# Shaping an antibody against ribosomal protein uL18

The target, bacterial large ribosomal subunit protein uL18: MATARDRKRKKIRAKISGTSTRPRLSVFKSNTAIYAQLIDDEKASTLVSASGSDAGKVGQEIAKKAIAKKINKIVFDRGGYIYTGKILALAEGARKAGLKF

The starting antibody Fv: VH: QVQLQQWGAGLLKPSETLSLTCAVYGGSRGIIVISWIRQPPGKGLEWIGEIFNNGHPTYNPSLKSRVTISVDTSKNQFSLKLSSVTAADTAVYYCARLSKDGNGTFWENWGQGTLVTVSS VL: DVVMTQSPLSLPVTPGEPASISCRSSQSLLKDDGYYSLDWYLQKPGQSPQLLIYLVSNRFSGVPDRFSGSGSGTDFTLKISRVEAEDVGVYYCMQGVGGQYTFGQGTKVEIK

Folding the sequences together gives this model.
Amino acid sequence: MATARDRKRKKIRAKISGTSTRPRLSVFKSNTAIYAQLIDDEKASTLVSASGSDAGKVGQEIAKKAIAKKINKIVFDRGGYIYTGKILALAEGARKAGLKF
Amino acid sequence: QVQLQQWGAGLLKPSETLSLTCAVYGGSRGIIVISWIRQPPGKGLEWIGEIFNNGHPTYNPSLKSRVTISVDTSKNQFSLKLSSVTAADTAVYYCARLSKDGNGTFWENWGQGTLVTVSS
Amino acid sequence: DVVMTQSPLSLPVTPGEPASISCRSSQSLLKDDGYYSLDWYLQKPGQSPQLLIYLVSNRFSGVPDRFSGSGSGTDFTLKISRVEAEDVGVYYCMQGVGGQYTFGQGTKVEIK
Repeated sequence: MATARDRKRKKIRAKISGTSTRPRLSVFKSNTAIYAQLIDDEKASTLVSASGSDAGKVGQEIAKKAIAKKINKIVFDRGGYIYTGKILALAEGARKAGLKF
Repeated sequence: QVQLQQWGAGLLKPSETLSLTCAVYGGSRGIIVISWIRQPPGKGLEWIGEIFNNGHPTYNPSLKSRVTISVDTSKNQFSLKLSSVTAADTAVYYCARLSKDGNGTFWENWGQGTLVTVSS
Repeated sequence: DVVMTQSPLSLPVTPGEPASISCRSSQSLLKDDGYYSLDWYLQKPGQSPQLLIYLVSNRFSGVPDRFSGSGSGTDFTLKISRVEAEDVGVYYCMQGVGGQYTFGQGTKVEIK
């Protein structure tokens, strides 16, 4: 039987999905780094990725990689994180570097 | 549902390179972060490093000069190499997957462990 | 580096009685989000470690409510309100501040 955590993850996934023209920005924060990738959920593939200890710089880096592939619109999946601190800094870095969301 | 399976050589001579592989099954296509953690017989746990499924390893500073962690992204297979081994490197080696819940990050899934013995 | 010190290192217990394990860090485990990075793992005989508690006091899914964690700053405690035979093994505290992870030495809990 699915746990409450499993049901929460399914609920978030059902609301947020990415395509090749508007991929999903997925984020994971460990104690050593913040990891990000742009996912085409239709193809089940990662288009670009970035990581590092500075969330703003990771946001800038993933945005630059996306734009180089002619991707400028994304859907942000904050993965159940609160939209403050490092998650916010990553999102702001991505917007400043040109991603729209 | 996520399962980790490990393999690699269990007996080494001094100065050889330890080489282990960890495969991840049943996970989502999202971000996968794997740590390598070791435990000398009868002793405690030591974190070796971590890597995400698109690369970018981070290492324990005490081992950084001898350790390489890598990933084959097409297979979700994660590798640990530790060069110039000595008897002090004899341990059970684990791979473990980081998960999150709220503001917490933790090792939810662990491989079965691989005993690596370095002869004297 | 952050040093994690557990006490006691060996804890013989009688089933049904409480047990308490202390973990002390050489520096504060407070993260930038206001939470303390202190987790507890159990390694049962012959098994891989398993998560019990994360962020000081949050029980992982499936962990019985007889396990509880508390603490702040540099001093943390794991309590088992009534020890059962299945609780034997080695308990580790673990911290994740400062860009790496370090474990305590472990506390071996066994039935006397």

The site centres on the target's strands around Phe28, Tyr35 and Gln37. Beside them lie a polar loop running from Ser30 to Ala33, another loop carrying Tyr81, and a helix presenting Arg5 and Arg9.

Antibody residues take the prefix H: or L: for the heavy or light chain and are numbered sequentially along each. Target residues have no prefix. All structures and outcomes here come from computing and comparing predicted interfaces, with nothing measured. Each round is judged against the baseline, the best design so far.

## The heavy chain's CDR-H2 and CDR-H3

What does H:Thr105→Phe do in CDR-H3? It underperforms the starting design in silico. Threonine rests against Phe28 and hydrogen bonds to the backbone of Lys29. Phenylalanine lies along Lys29, Ser30 and Asn31 but gives up both original interactions, so a small polar side chain seems a better fit.

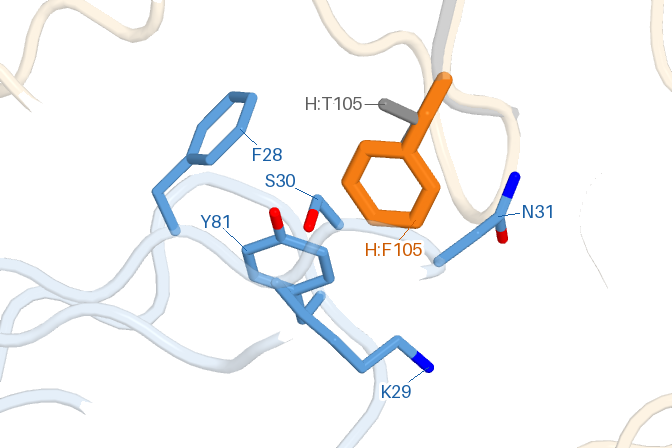
H:Thr105→Phe near Phe28, Lys29, Ser30 and Asn31, with the old side chain gray, the new one orange and target residues blue. Dashes in these pictures mark polar contacts in a single prediction; the text counts only contacts that most of the models share.

How about H:His56→Phe in CDR-H2? This also underperforms. Histidine only grazes Ser51, whereas phenylalanine settles against it, but nearby H:Asn54 loses its hydrogen bond to Gln37. The added packing may not repay that loss.

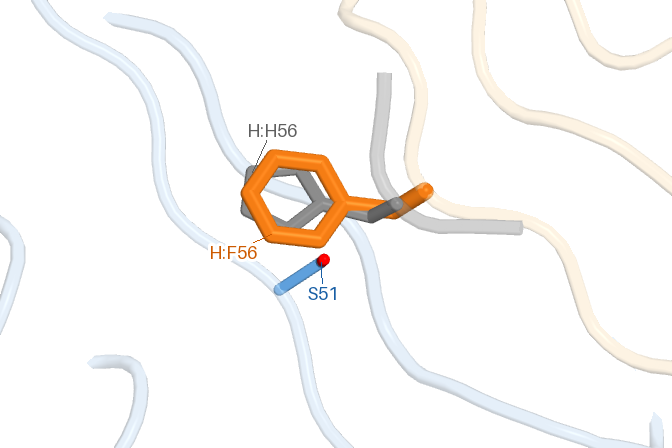
H:His56→Phe beside the target's Ser51.

What happens when H:Thr58→Tyr comes with H:Asn103→Asp? The pair outperforms the baseline in silico and is carried forward. Where threonine touched Thr32, tyrosine also reaches Ala33, Tyr35 and Ser51, hydrogen bonding to Ser51 and the Gly52 backbone. In CDR-H3, aspartate replaces a faint contact with Ile82 with a salt bridge to Lys29. The backbone of L:Gly99 also gains hydrogen bonds to Asn31 and Thr32. Either mutation could account for the gain.

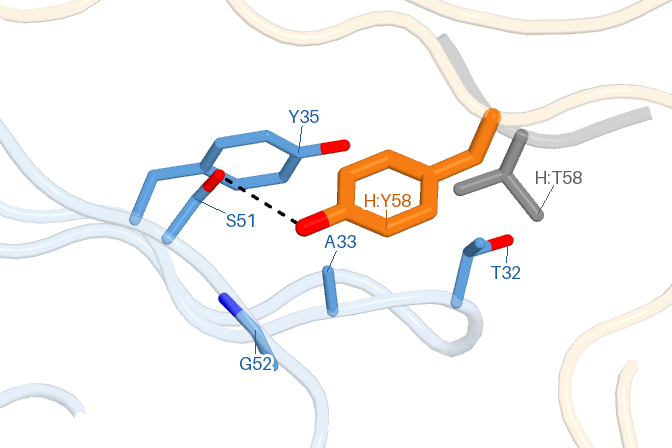
H:Thr58→Tyr among Thr32, Ala33, Tyr35, Ser51 and Gly52.

What if H:Tyr58→Thr restores the threonine, alongside L:Val56→Ala in CDR-L2? The result is about level with the baseline, which stays. Threonine gives up the ring's packing and hydrogen bonds, while H:Trp47 and L:Tyr101 close in on Thr32 and H:His56 on Ser51, perhaps compensating. Light-chain position 56 has no stable contact either way. This hints that H:Asp103 mattered more in the previous round, though the second mutation clouds the comparison.

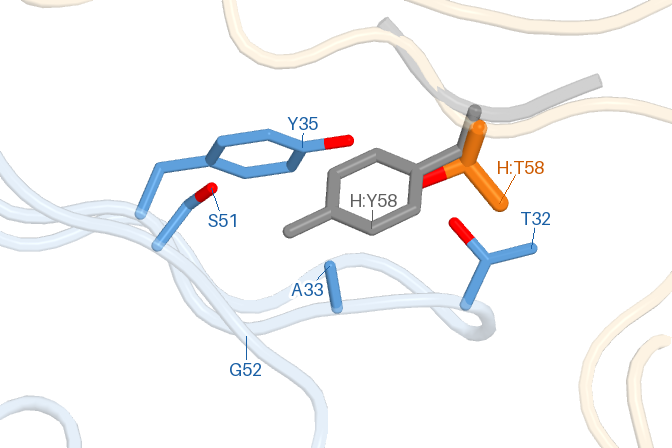
H:Tyr58→Thr facing Thr32, Ala33, Tyr35, Ser51 and Gly52.

How do H:Lys100→Pro and L:Asp32→Tyr fare together? They underperform in silico. Lysine lies against Phe28, Gly79 and Tyr81 and hydrogen bonds to the Gly79 backbone. Proline keeps Phe28 and meets Arg5 but lets go of the Tyr81 loop, and H:Thr105 slips off Phe28. The CDR-L1 tyrosine reaches Lys86, where aspartate made no lasting contact, but that apparently fails to offset the losses.

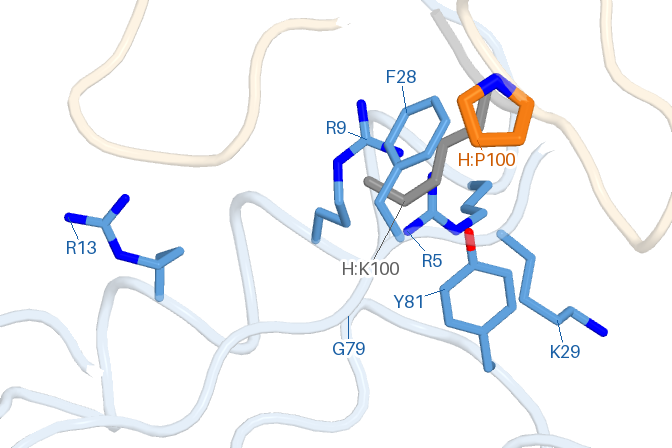
H:Lys100→Pro with Arg5, Phe28, Gly79 and Tyr81.

## Around Tyr35 and the polar loop

What follows from the charge reversal H:Glu50→Lys in CDR-H2? It underperforms by a wide margin. Glutamate sits against Thr32 and hydrogen bonds to Ser30, Thr32 and Tyr35, a cluster of hydroxyls well suited to a carboxylate. With lysine, the prediction yields no reliable binding arrangement, so there are no new contacts to read. Losing that hydrogen bond acceptor is a likely cause.

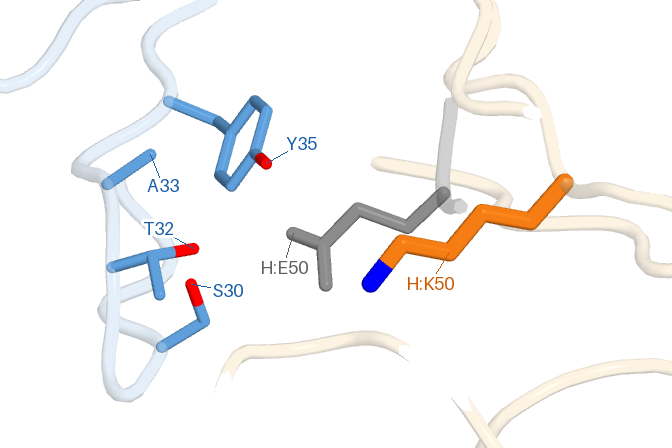
H:Glu50→Lys next to Ser30, Thr32, Ala33 and Tyr35.

And adding hydroxyls, through H:Phe52→Tyr and L:Gly96→Ser? The baseline outperforms this pair in silico. Tyrosine keeps phenylalanine's packing against Tyr35 and Ser49 and adds a hydrogen bond to Ser49. In CDR-L3, serine touches and hydrogen bonds to Asn31, which glycine hardly reached. These contacts do not explain the decline, though in general a new hydrogen bond must repay the cost of displacing water.

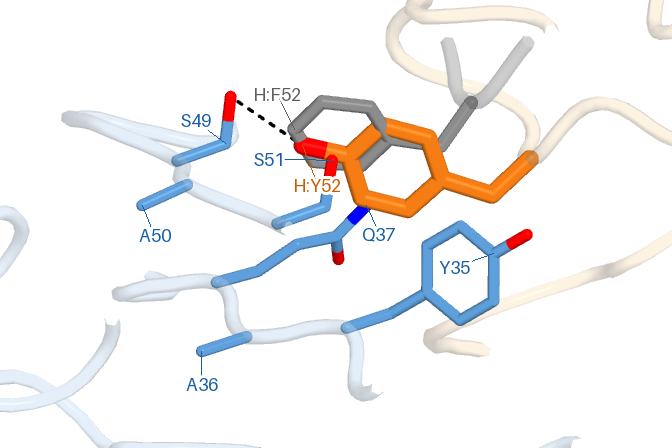
H:Phe52→Tyr near Tyr35, Gln37, Ser49 and Ser51.

## The Tyr81 loop and the arginine-rich helix

What does H:His56→Phe do in the company of H:Lys100→His? This combination outperforms the baseline in silico and replaces it. Position 56 only skims Tyr35 and Ser51, before and after. H:His100 preserves lysine's contacts with Phe28 and Tyr81 and its hydrogen bond to the Gly79 backbone, while its own backbone now bonds to Arg9.

A mostly neutral ring plausibly suits this aromatic patch, bordered by arginines, better than a positive charge. Since H:His56→Phe alone underperformed, the histidine is the likelier contributor, although that test used an earlier baseline.

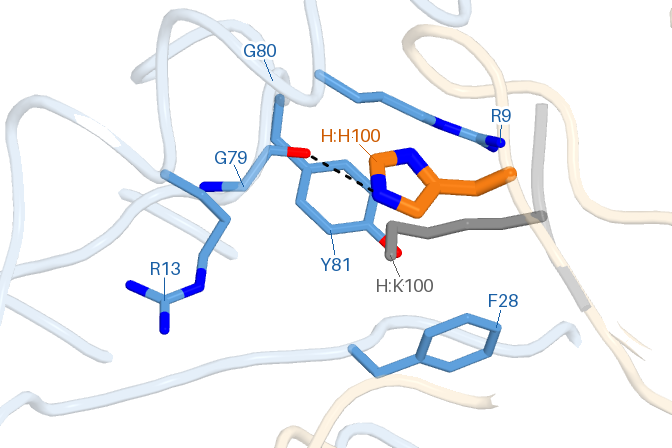
H:Lys100→His among Arg9, Phe28, Gly79 and Tyr81.

What about H:Ser99→Asn with H:Gly102→Pro, in the same loop? In silico, they underperform heavily. Position 99 stays on the fringe of Phe28 and loses a faint touch on Arg9. Proline meets Arg5, where glycine brushed Gly80 and Tyr81, and the salt bridge from H:Asp103 to Lys29 disappears. A reshaped loop could explain this, but the effects of the two mutations cannot be separated.

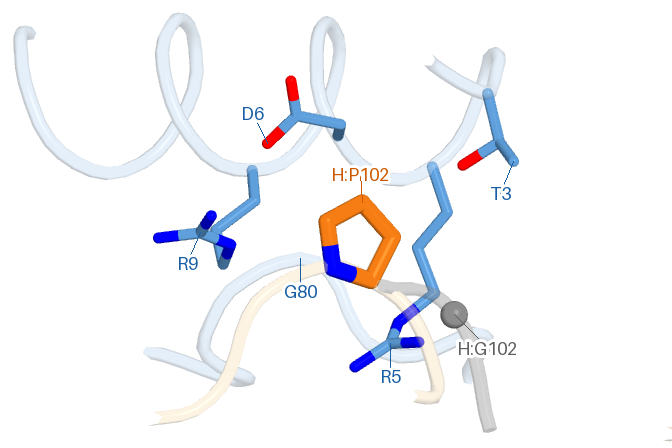
H:Gly102→Pro with Thr3, Arg5, Arg9 and Gly80.

Over in CDR-H1, what comes of H:Arg29→Tyr? It outperforms the baseline in silico and is kept. Arginine by now makes only glancing contact with Ile39. Tyrosine nestles against Ile39, Asp41 and Ala44 and hydrogen bonds to Arg13 and Asp41, while the H:Ile31 backbone gains a bond to Gln37. This lone mutation earns the credit, probably because its ring covers nonpolar surface while its hydroxyl reaches charged partners.

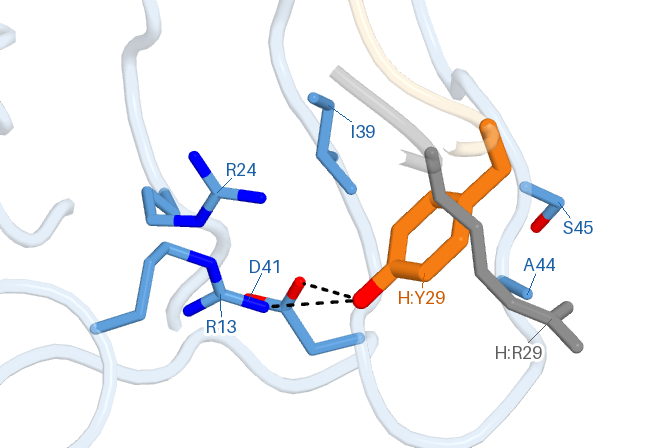
H:Arg29→Tyr beside Arg13, Ile39, Asp41 and Ala44.

## Asn31, Thr32 and the neighbouring strands

How does the interface respond to L:Gly96→Met? The design underperforms sharply. Methionine presses against Asn31, which glycine scarcely met, and the L:Gln100 backbone gains a bond there. Meanwhile L:Gly99 loses its bond to Thr32, and H:Thr105 leaves Ser30. Taken with the earlier serine variant, this suggests that a side chain here disturbs the surrounding loops.

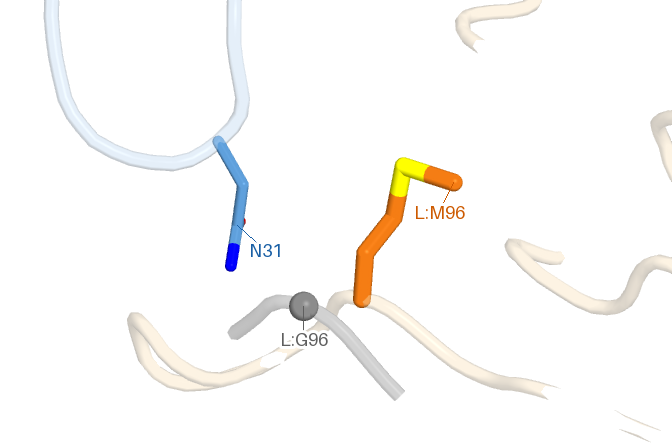
L:Gly96→Met next to the target's Asn31.

What if H:Tyr58→Thr is paired with H:Gly30→Leu? The baseline far outperforms this variant in silico. Threonine touches and hydrogen bonds to Thr32 but abandons Ala33, Tyr35, Ser51 and Gly52. Leucine, like glycine, only grazes Gln37. Around it, H:Tyr29 loses packing against Asp41, H:Ile31 leaves Ala36, and H:Asn53 loses its bond to Gln37. Because the same reversion was tolerated earlier, disruption of CDR-H1 by leucine is plausible, though unproven.

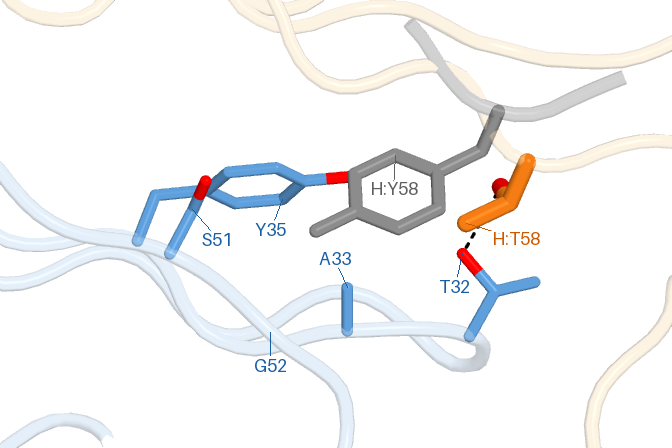
H:Tyr58→Thr with Thr32, Ala33, Tyr35, Ser51 and Gly52.

Where do H:Tyr58→Phe and H:Asp103→Pro lead? Together they underperform. Phenylalanine retains the ring's contacts with Thr32, Ala33 and Tyr35 but has no hydroxyl to bond with Ser51 or Gly52. Proline forfeits the Lys29 salt bridge and finds no steady partner. Either polar loss could be responsible.

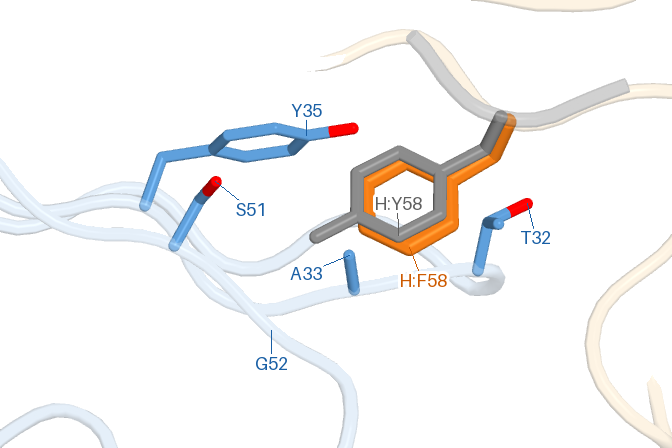
H:Tyr58→Phe against Thr32, Ala33, Tyr35, Ser51 and Gly52.

## The charged flanks of the site

What is the effect of H:His100→Val plus H:Asp103→Lys? They underperform severely in silico. Valine still touches Phe28 and Tyr81, but the hydrogen bonds to Arg9 and Gly79 are gone. Lysine trades the Lys29 salt bridge for a place near the positive Arg5, where repulsion is expected. Bonds from H:Ile31 and H:Asn54 to Gln37 vanish too, so the disturbance seems to spread beyond CDR-H3.

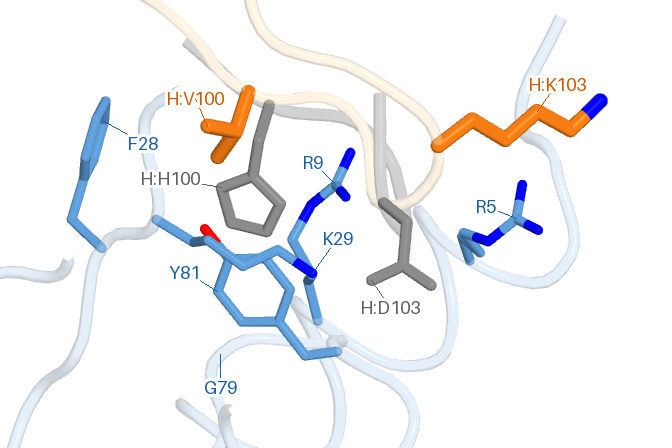
H:His100→Val and H:Asp103→Lys among Arg5, Arg9, Phe28, Lys29, Gly79 and Tyr81.

How does H:Tyr29→Trp do alongside L:Ser61→Asn? The pair underperforms the baseline. Tryptophan lies against Ala44 and Ser45, without tyrosine's contact with Ile39 or its bonds to Arg13 and Asp41. In CDR-L2, asparagine loses serine's contact with Thr3. An aromatic ring alone seems insufficient at position 29, although the light-chain mutation may share the blame.

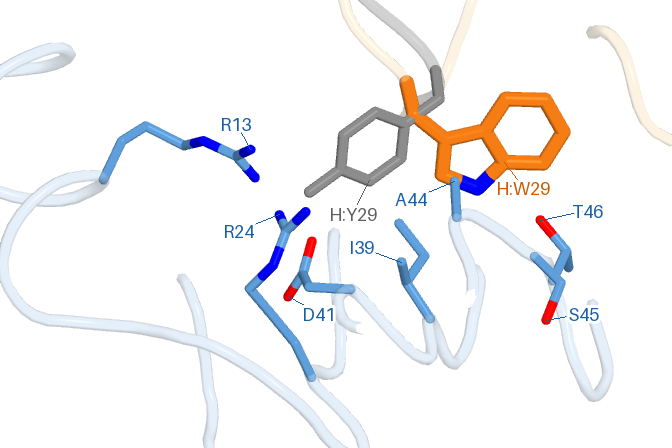
H:Tyr29→Trp near Arg13, Ile39, Asp41, Ala44 and Ser45.

## The target backbone from Lys29 to Asn31

What do L:Lys31→Asn and L:Tyr101→Phe bring? In silico, the baseline outperforms them. The CDR-L1 lysine had only a fleeting contact with the target's Asn31, and its replacement has no steady one. Phenylalanine still leans on Asn31 but lacks tyrosine's hydrogen bond to its backbone. That missing hydroxyl may matter, as may the loss of the bond from H:Asn54 to Gln37.

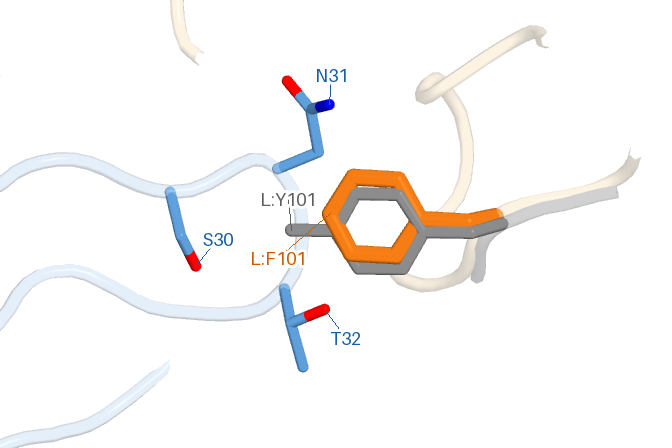
L:Tyr101→Phe beside Ser30, Asn31 and Thr32.

What happens when H:Asn53→Ser accompanies H:Thr105→Phe? The design underperforms greatly in silico. The shorter serine loses asparagine's bond to Gln37 and merely brushes Tyr35, while H:Asn54 lets go of Gln37 and Ser49. Phenylalanine meets Ser30 and Asn31 but again sacrifices Phe28 and the Lys29 backbone bond. New hydrogen bonds elsewhere, to Tyr81 and Asn31, apparently cannot make up for this.

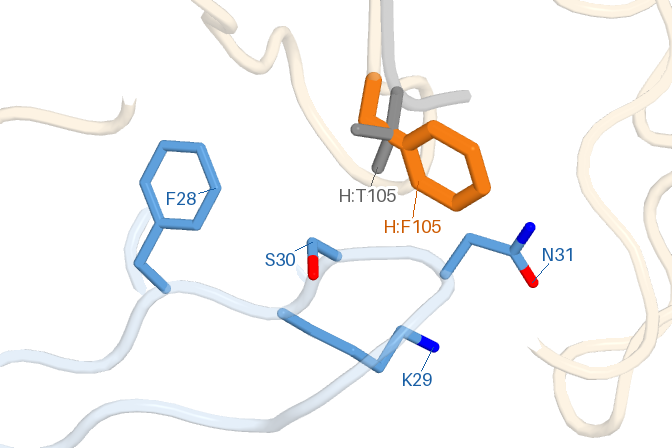
H:Thr105→Phe with Phe28, Lys29, Ser30 and Asn31.

## The whole interface

The best design overall carries H:Arg29→Tyr, H:His56→Phe, H:Thr58→Tyr, H:Lys100→His and H:Asn103→Asp. It far outperforms the starting antibody in silico, and its interface is predicted with confidence.

Its sequence: VH: QVQLQQWGAGLLKPSETLSLTCAVYGGSYGIIVISWIRQPPGKGLEWIGEIFNNGFPYYNPSLKSRVTISVDTSKNQFSLKLSSVTAADTAVYYCARLSHDGDGTFWENWGQGTLVTVSS VL: DVVMTQSPLSLPVTPGEPASISCRSSQSLLKDDGYYSLDWYLQKPGQSPQLLIYLVSNRFSGVPDRFSGSGSGTDFTLKISRVEAEDVGVYYCMQGVGGQYTFGQGTKVEIK

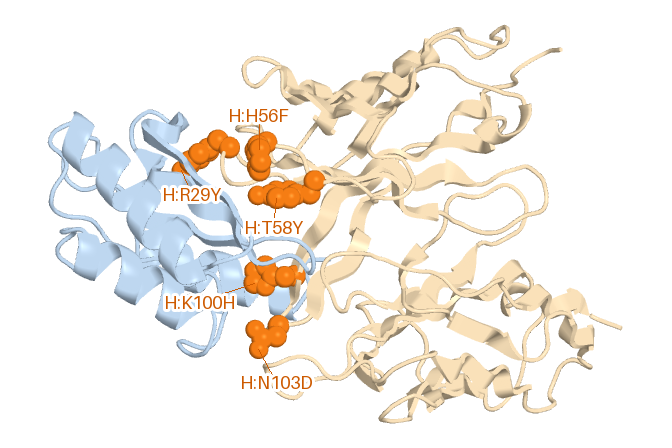
The final complex, with the target pale blue, the binder pale orange and side chains that differ from the start as orange spheres.

The predictions favor a binder that covers Phe28 and Tyr35 with nonpolar side chains, here H:Ile31, H:Val33, H:Phe52 and H:Leu98, and surrounds them with well-matched polar groups. Single mutations give the clearest evidence: tyrosine at H:29 to reach Arg13 and Asp41, glutamate at H:50 for the hydroxyl cluster, threonine at H:105 for the Lys29 backbone, and glycine at L:96 beside Asn31.

Paired mutations point, less firmly, to histidine at H:100 against Phe28 and Tyr81, aspartate at H:103 opposite Lys29, asparagine at H:53 for Gln37, and tyrosine at L:101 for the Asn31 backbone. Tyrosine at H:58 makes broad contact, though one variant does about as well without it.

The predictions disfavor lysine in place of the acidic H:50 or H:103, bulky side chains at H:105 or L:96, and the variants that put proline into CDR-H3. On this target, an added contact is most promising when the existing hydrogen bonds and salt bridges survive it.